Nanobody substitutions at the interface with UPF0234 protein CIG1485E_1561

A phenylalanine in a strand near the C-terminus marked the site studied on the target, UPF0234 protein CIG1485E_1561. Nearby lay a helix bearing both aliphatic side chains and lysines. All structures and effects on binding described here were computed, and only experiments could confirm them.

Target sequence: MADEHSFDISASVDLMEVKNAIETSKKEVGSRFDFKGLKAEIDLNEKDKTITLLSSSDSKIDALKDIVISKLIKRDIPPVAITELKRENASGANTKCTLKLNDTLDSNNAKKITKAIKDEKLKVNASIRGEEVRVTSKSIDELQAVIKLVKGLNLELPLSFRNLK

Starting nanobody: QVQLQESGGGLVQAGGSLRLSCAVSGSISRLEAWGWYRQAPGKQREFVASITRDGGTLYRDSVKGRFTISRDNAKNTVYLQMNSLKPEDTAVYYCNAGKIIQLLADESNAYWGQGTQVTVSS

The two are predicted to dock like this:
């Protein structure tokens, strides 16, 4: 008979699904008329957790980015999972765009979560534990309320709920 | 695409038992959790139980100790064993599956079955 329940709130991205989305993105780029004969490269750096786009103009970079986002969504990876870090000139009059995977719950967002829970006066224990927020309660209704509250914050992160017990 | 099919509902006397089954098919590799919801006439659909891929379970307080959720990984089937049934358990029971956040808070993005009727008579 369990009297308390808990889960952890974090941010995560499934890197294998990202790899698959990138491979699918490359295939679509190879078949599109608007990229025919143009520089159009998409590269995933798994170690740095970045996606690099290289093409001939800002508008072509935007098109590549849209393709990547579309394939990520198809694999249940939301657009908030990536952030454009920079866009810069590259050799041959090309443009390079670097996207970062947002796979970490930073301290500022963790504090937004705990503050929101406190402000709603939900009867739960919420504590920041590194890159996670642990939520504990005797009431399932309160845990469901926490989830609805946190989703309603519209944080720019791919939220992940884990270790439900 | 994921498909869910419930079975095992029916009419039962108070104090009796039923076992609901939910067969899960399709692209199941990305599913993280499975669950049961129920909806009585004129009421909002409510959470009943859930089970995660790693075996963690969660129950609505009113069914704790009476209901047991389990999963047969080999058959891709989720069960809800319902014991000591009460008239207030009368509802349409829905199986769902998806990511844990979809099951607990955002029902619209989860995969849902069509429902099976459970009627508990006094």
């Amino acid at each position: 008979m369990a009297d308390e329940h808990s889960f952890d709130i974090s941010a995560s991205v499934d890197l294998m699904e990202v790899k698959n989305a990138i491979e699918t993105s490359k295939k679509e780029v190879g078949s599109r008329f608007d990229f025919k004969g143009l520089k159009a490269e998409i590269d995933l750096n798994e170690k740095d957790k970045t996606i690099t786009l290289l093409s001939s103009s800002d508008s072509k970079i935007d098109a590549l980015k849209d393709i990547v986002i579309s394939k990520l969504i198809k694999r249940d990876i939301p657009p908030v999972a990536i952030t454009e870090l920079k866009r810069e000139n590259a050799s041959g009059a090309n443009t390079k765009c670097t996207l970062k995977l947002n796979d970490t719950l930073d301290s500022n967002n963790a504090k937004k979560i705990t503050k929101a829970i406190k402000d709603e006066k939900l009867k739960v224990n919420a504590s920041i534990r590194g890159e996670e927020v642990r939520v504990t309660s005797k009431s399932i209704d309160e845990l469901q309320a926490v989830i609805k509250l946190v989703k309603g914050l519209n944080l720019e992160l791919p939220l992940s709920f884990r270790n439900l017990k | 695409q994921v498909q869910l099919q419930e079975s095992g509902g029916g009419l039962v006397q108070a104090g009796g038992s039923l076992r609901l089954s939910c067969a899960v098919s399709g692209s199941i590799s990305r599913l993280e959790a499975w669950g049961w919801y129920r909806q009585a006439p004129g009421k909002q659909r409510e959470f009943v139980a859930s089970i995660t891929r790693d075996g963690g379970t969660l129950y609505r307080d009113s069914v704790k100790g009476r209901f047991t959720i389990s999963r047969d990984n080999a058959k891709n089937t989720v069960y809800l064993q319902m014991n000591s049934l009460k008239p207030e358990d009368t509802a349409v029971y829905y199986c769902n599956a998806g990511k844990i956040i979809q099951l607990l808070a955002d029902e619209s993005n989860a995969y849902w079955g069509q429902g099976t009727q459970v009627t508990v008579s006094s």

Residues were numbered sequentially along each chain, not by an antibody scheme. In the starting model, Ile100 and Ile101 of the binder's CDR3 loop rested against that phenylalanine, Phe161. The binder's Phe47 and Leu58 met target Ile140, while its Arg30 formed a salt bridge with target Glu17. Each round modified the best design so far, termed the template.

Round 1. The CDR3 substitution Ile100Tyr was predicted to improve binding. Isoleucine had touched target Phe161 and Leu164, whereas tyrosine, with its ring and polar hydroxyl, lay against target Arg162 and hydrogen-bonded to it. The binder also shifted: its Asp61 gained hydrogen bonds to target Ser139 and the Ile140 backbone, and its Arg30 left target Glu17 and Arg75. This design became the template.

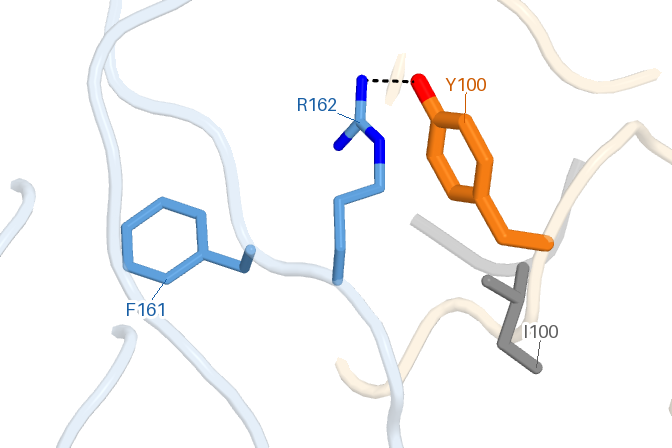
Ile100Tyr beside target Phe161 and Arg162, with the old side chain in gray, the new one in orange and target residues in blue. Here and below, any dashes link polar atoms that lie close in one sampled model; some don't hold up in repeat predictions, and the text doesn't count them.

Round 2. Together, Leu104Met and Asp106Phe in CDR3 were predicted to impair binding. Methionine kept leucine's contacts with Gln144, Ile147 and Lys148 of the target helix but lost Lys151. Phenylalanine touched that lysine but could not reproduce aspartate's salt bridge to it. Losing the charge pair was a plausible cost, although neither substitution was tested separately.

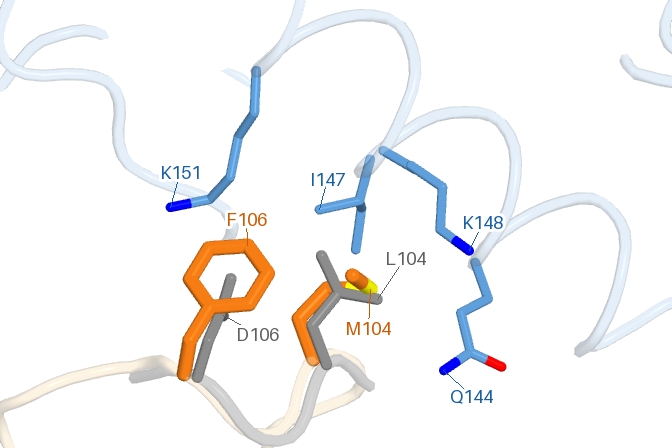
Leu104Met and Asp106Phe with target Gln144, Ile147, Lys148 and Lys151.

Round 3. Pairing Tyr100Phe with Leu104Phe was predicted to be harmful. In the template, the tyrosine had bonded to target Arg162 and the leucine had lain along the helix. The variant could not be placed reliably on the target, so no new contacts were available to explain the result.

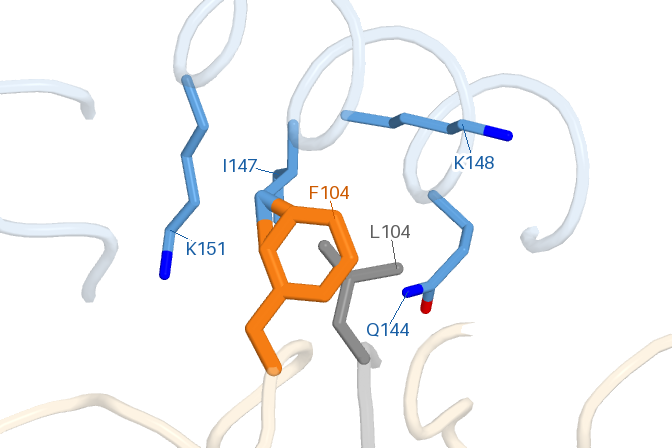
Leu104Phe with target Gln144, Ile147, Lys148 and Lys151.

Round 4. Tyr59Ile in CDR2 and Glu107Asp in CDR3 were jointly predicted to diminish binding. Either residue at binder position 59 only grazed target Ile140. Glutamate had formed a salt bridge with target Lys151, whereas aspartate made no lasting contact, suggesting that the same charge on a shorter side chain could not reach its partner.

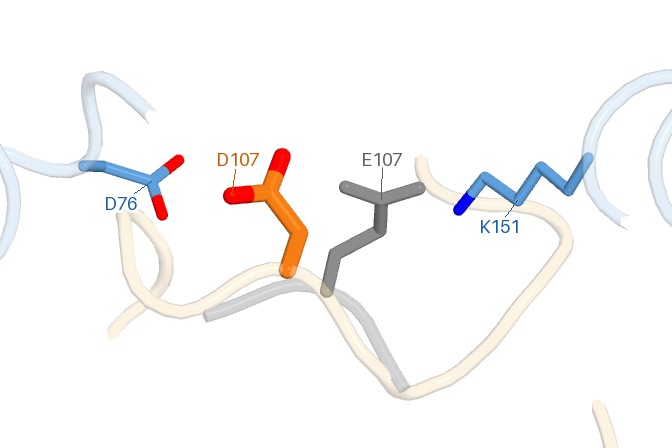
Glu107Asp with target Asp76 and Lys151.

Round 5. The combination of Thr52Ser in CDR2 and Tyr100Phe was predicted to boost binding. Serine brushed target Leu164, where threonine had made no stable contact. Phenylalanine gave up the hydrogen bond but lay more broadly across the target strand, over Ser160, Phe161 and Arg162. The binder moved, losing its Asp61 contacts, while its Arg30 bonded to the backbone of target Arg75 and its Lys99 gained a salt bridge and a hydrogen bond with target Asp76. Both substitutions entered the template, their separate contributions unresolved.

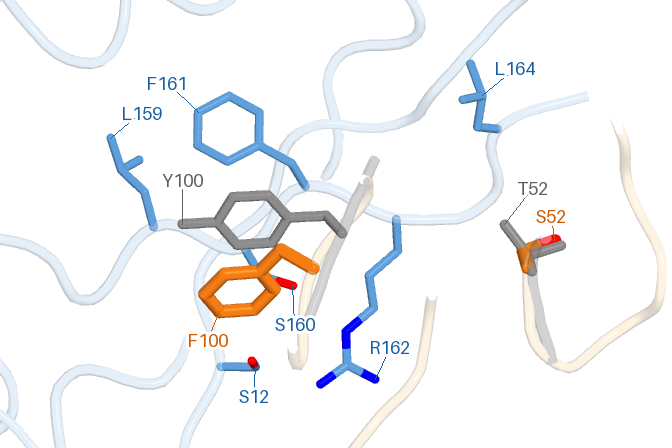
Tyr100Phe and Thr52Ser with target Ser12, Leu159, Ser160, Phe161, Arg162 and Leu164.

Round 6. On its own, Ile101Val in CDR3 was predicted to impair binding. Isoleucine had nestled among target Phe7, Ile147, Phe161, Arg162 and Leu164, with a main-chain hydrogen bond to Phe161. Valine retained only Leu164, and the binder shifted back toward its Asp61 contacts, releasing target Arg75 and Asp76. Isoleucine's extra carbon probably helped to fill this largely hydrophobic patch and seat the loop.

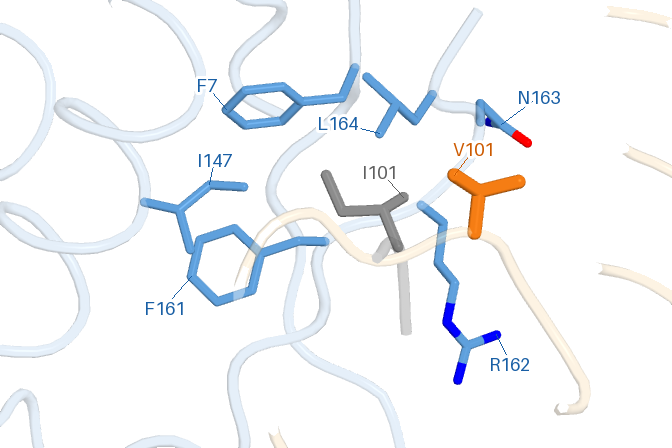
Ile101Val among target Phe7, Ile147, Phe161, Arg162, Asn163 and Leu164.

Round 7. Two CDR1 substitutions, Ser29Phe and Trp34Met, were predicted to diminish binding greatly. Neither position engaged the target steadily before or after. Nevertheless, binder Lys99 lost its salt bridge, and binder Ile101 lost contact with target Phe7 and Ile147. The effect appeared indirect, perhaps arising from altered support for the binding loops.

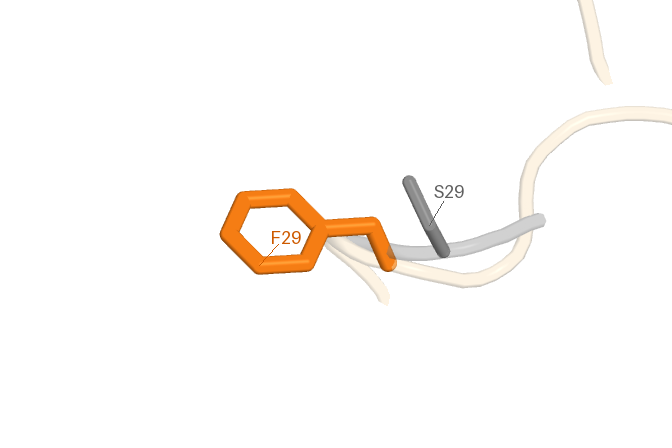
Ser29Phe, with no target residue near enough to be drawn.

Round 8. Arg30Lys in CDR1, made with Gln102Tyr in CDR3, was predicted to be very harmful. Arginine had rested against target Glu17 and bonded to the Arg75 backbone; the shorter lysine merely skimmed Glu17. Tyrosine added a marginal contact with target Phe161, where glutamine had had no steady partner. Although binder Leu58 gained target Lys165, binder Phe100 lost target Ser160 and Phe161, suggesting a loosened hold on the strand.

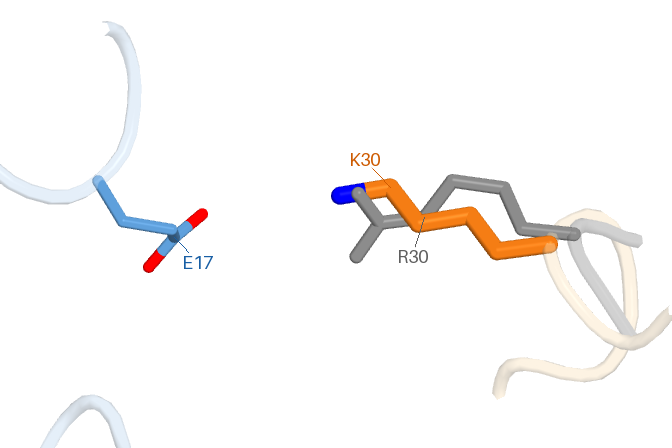
Arg30Lys beside target Glu17.

Round 9. Binding was predicted to be impaired by Phe100Tyr with Gln102Ala. The restored tyrosine touched only target Arg162, giving up Ser160 and Phe161, and binder position 102 remained without a regular partner. The binder again traded its bonds to target Arg75 and Asp76 for those made by its Asp61, resembling the earlier tyrosine-bearing template.

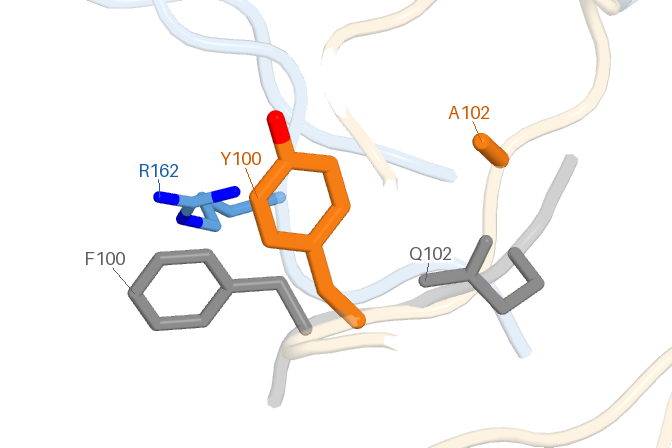
Phe100Tyr and Gln102Ala with target Arg162.

Round 10. Gln102Ala alone was predicted to impair binding severely. Glutamine had made no persistent target contact, and the variant yielded no dependable model of the complex, so contacts did not explain the loss. A role in shaping CDR3 was possible. The milder result alongside Tyr100 in round 9 suggested that the cost depended on the rest of the loop.

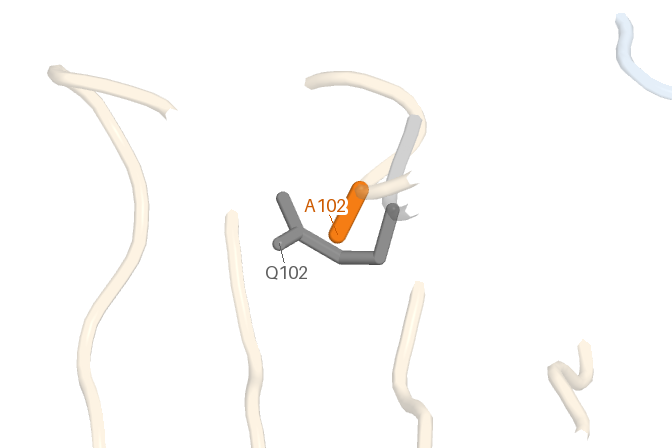
Gln102Ala, with no target residue within drawing range.

Round 11. Introducing Phe100Arg and Leu104Asp was predicted to diminish binding sharply. Arginine replaced the ring's contacts along the strand with a positive charge near target Arg162, a likely source of repulsion. Aspartate kept target Ile147 and gained a salt bridge to Lys151, but lost Gln144 and Lys148. The binder shifted, and even a further salt bridge, from its Arg60 to target Asp141, did not compensate.

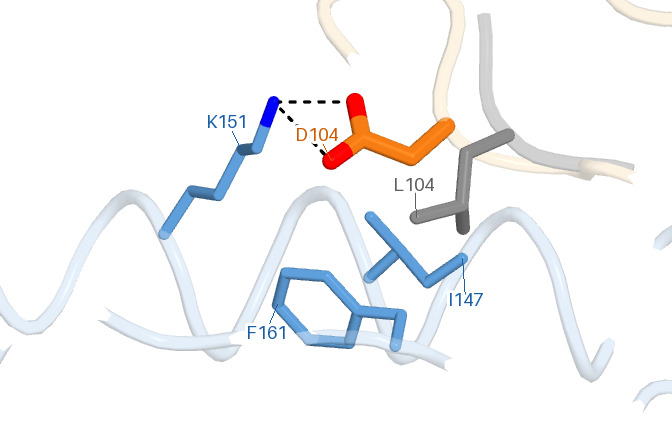
Leu104Asp with target Ile147, Lys151 and Phe161.

Round 12. Arg30Ser with Tyr59Leu was predicted to be harmful. Serine lost arginine's contacts with target Glu17 and Arg75, presumably for lack of reach, while leucine, like tyrosine, scarcely met target Ile140. As the binder moved, the salt bridges from its Lys64 and Lys99 to target Asp3 and Asp76 also disappeared.

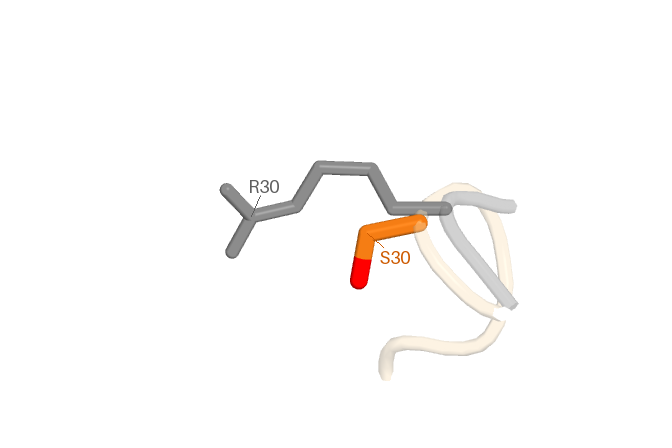
Arg30Ser, with no target residue close enough to be shown.

Round 13. Combined, Ile101Val and Leu104Asn were predicted to impair binding greatly. Valine again kept only target Leu164, while asparagine touched target Ile147 and Lys151 but lost leucine's contacts with Gln144 and Lys148. The loss exceeded that for valine alone, suggesting that a small polar residue at binder position 104 carried its own cost.

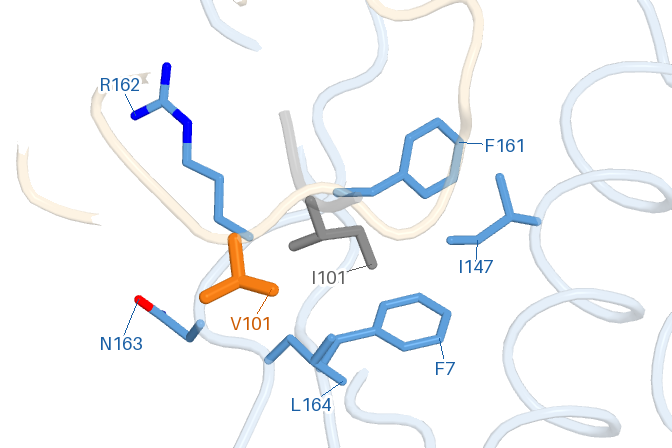
Ile101Val with target Phe7, Ile147 and the stretch from Phe161 to Leu164.

Round 14. Leu58Ala in CDR2 and Leu103Phe in CDR3 were predicted to be highly harmful as a pair. Binder Leu58 had contacted target His5, Ile140 and Leu164, and binder Leu103 had fitted against target Leu143, Gln144 and Ile147. No trustworthy placement emerged for the variant, so a cavity left by alanine or crowding by phenylalanine remained conjecture.

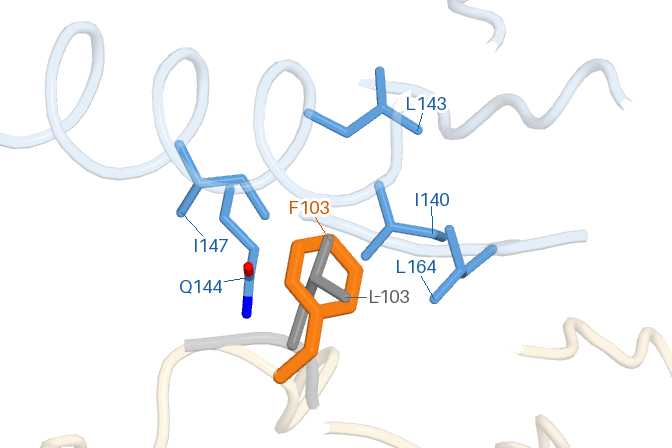
Leu103Phe with target Ile140, Leu143, Gln144, Ile147 and Leu164.

Round 15. The single substitution Leu104Tyr was predicted to diminish binding severely. Of leucine's partners on the target helix, tyrosine retained Ile147 but not Gln144 or Lys148, and the displaced binder lost its bonds to target Arg75 and Asp76. Since methionine, phenylalanine, aspartate and asparagine had also appeared here in poorer designs, the surface seemed to suit leucine's compact, branched, nonpolar shape.

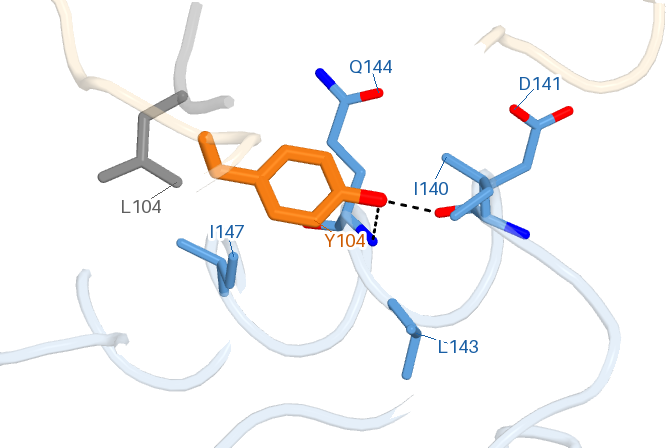
Leu104Tyr with target Ile140, Asp141, Leu143, Gln144 and Ile147.

Round 16. Ile28Thr in CDR1 together with Thr57His in CDR2 was predicted to be helpful. Binder position 28 had no stable target contact in either form. At position 57, threonine had lightly touched target His5 and Lys165, and histidine was similarly peripheral, near Leu164 and Lys165. These contacts did not explain the gain. Both substitutions were carried forward.

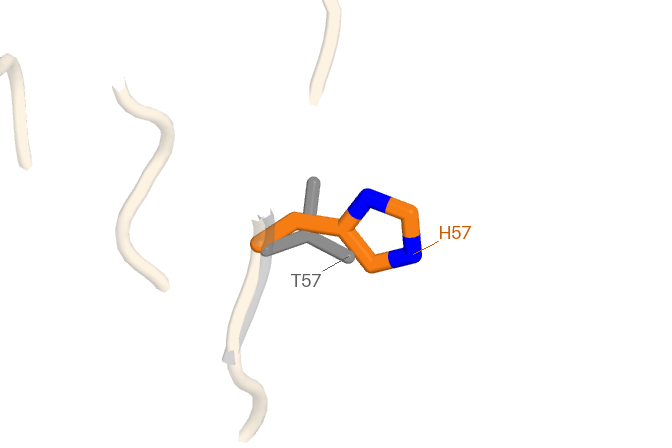
Thr57His, with no target residue near enough to be drawn.

The design from round 16 was the best overall. It carried Ile28Thr, Thr52Ser, Thr57His and Ile100Phe, which together were predicted to improve binding greatly over the starting nanobody, and its interface was modelled with confidence.

Final nanobody: QVQLQESGGGLVQAGGSLRLSCAVSGSTSRLEAWGWYRQAPGKQREFVASISRDGGHLYRDSVKGRFTISRDNAKNTVYLQMNSLKPEDTAVYYCNAGKFIQLLADESNAYWGQGTQVTVSS

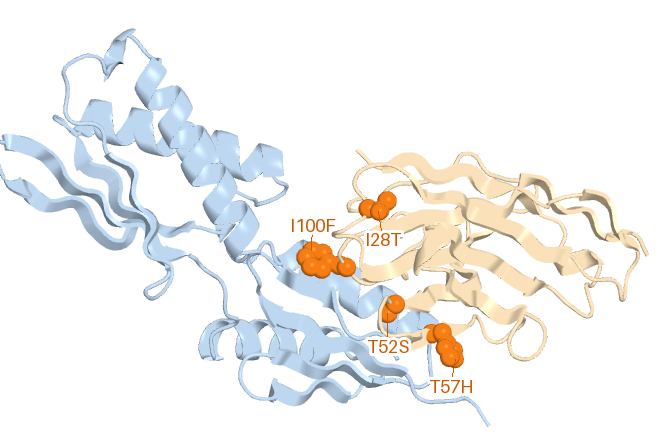
The final complex, with the target in pale blue, the binder in pale orange and side chains differing from the start as orange spheres.

The predictions favored a binder built around a hydrophobic CDR3 spanning the target's strand and helix. Position 100 was best served by phenylalanine lying across target Ser160 to Arg162, at least in the company of binder Ser52. Position 101 called for isoleucine, which reached target Phe7 and Ile147 while pairing its backbone with Phe161. Leucines at binder positions 103 and 104 covered the helix around target Gln144 and Ile147, and the binder's Phe47 and Leu58 extended the nonpolar contact to target Ile140.

Around this core, the predictions favored long charged side chains: binder Lys64, Lys99 and Glu107 paired with target Asp3, Asp76 and Lys151, respectively, and binder Arg30 lay against target Glu17. They disfavored shortening binder Ile101, placing tyrosine at 104 and trimming Gln102 to alanine, even though that glutamine had no steady target partner. With less certainty, because the substitutions came in pairs, they also argued against a positive charge facing target Arg162, small polar residues at binder position 104, shorter side chains at 30 or 107, and disturbing the binder's Ser29 and Trp34.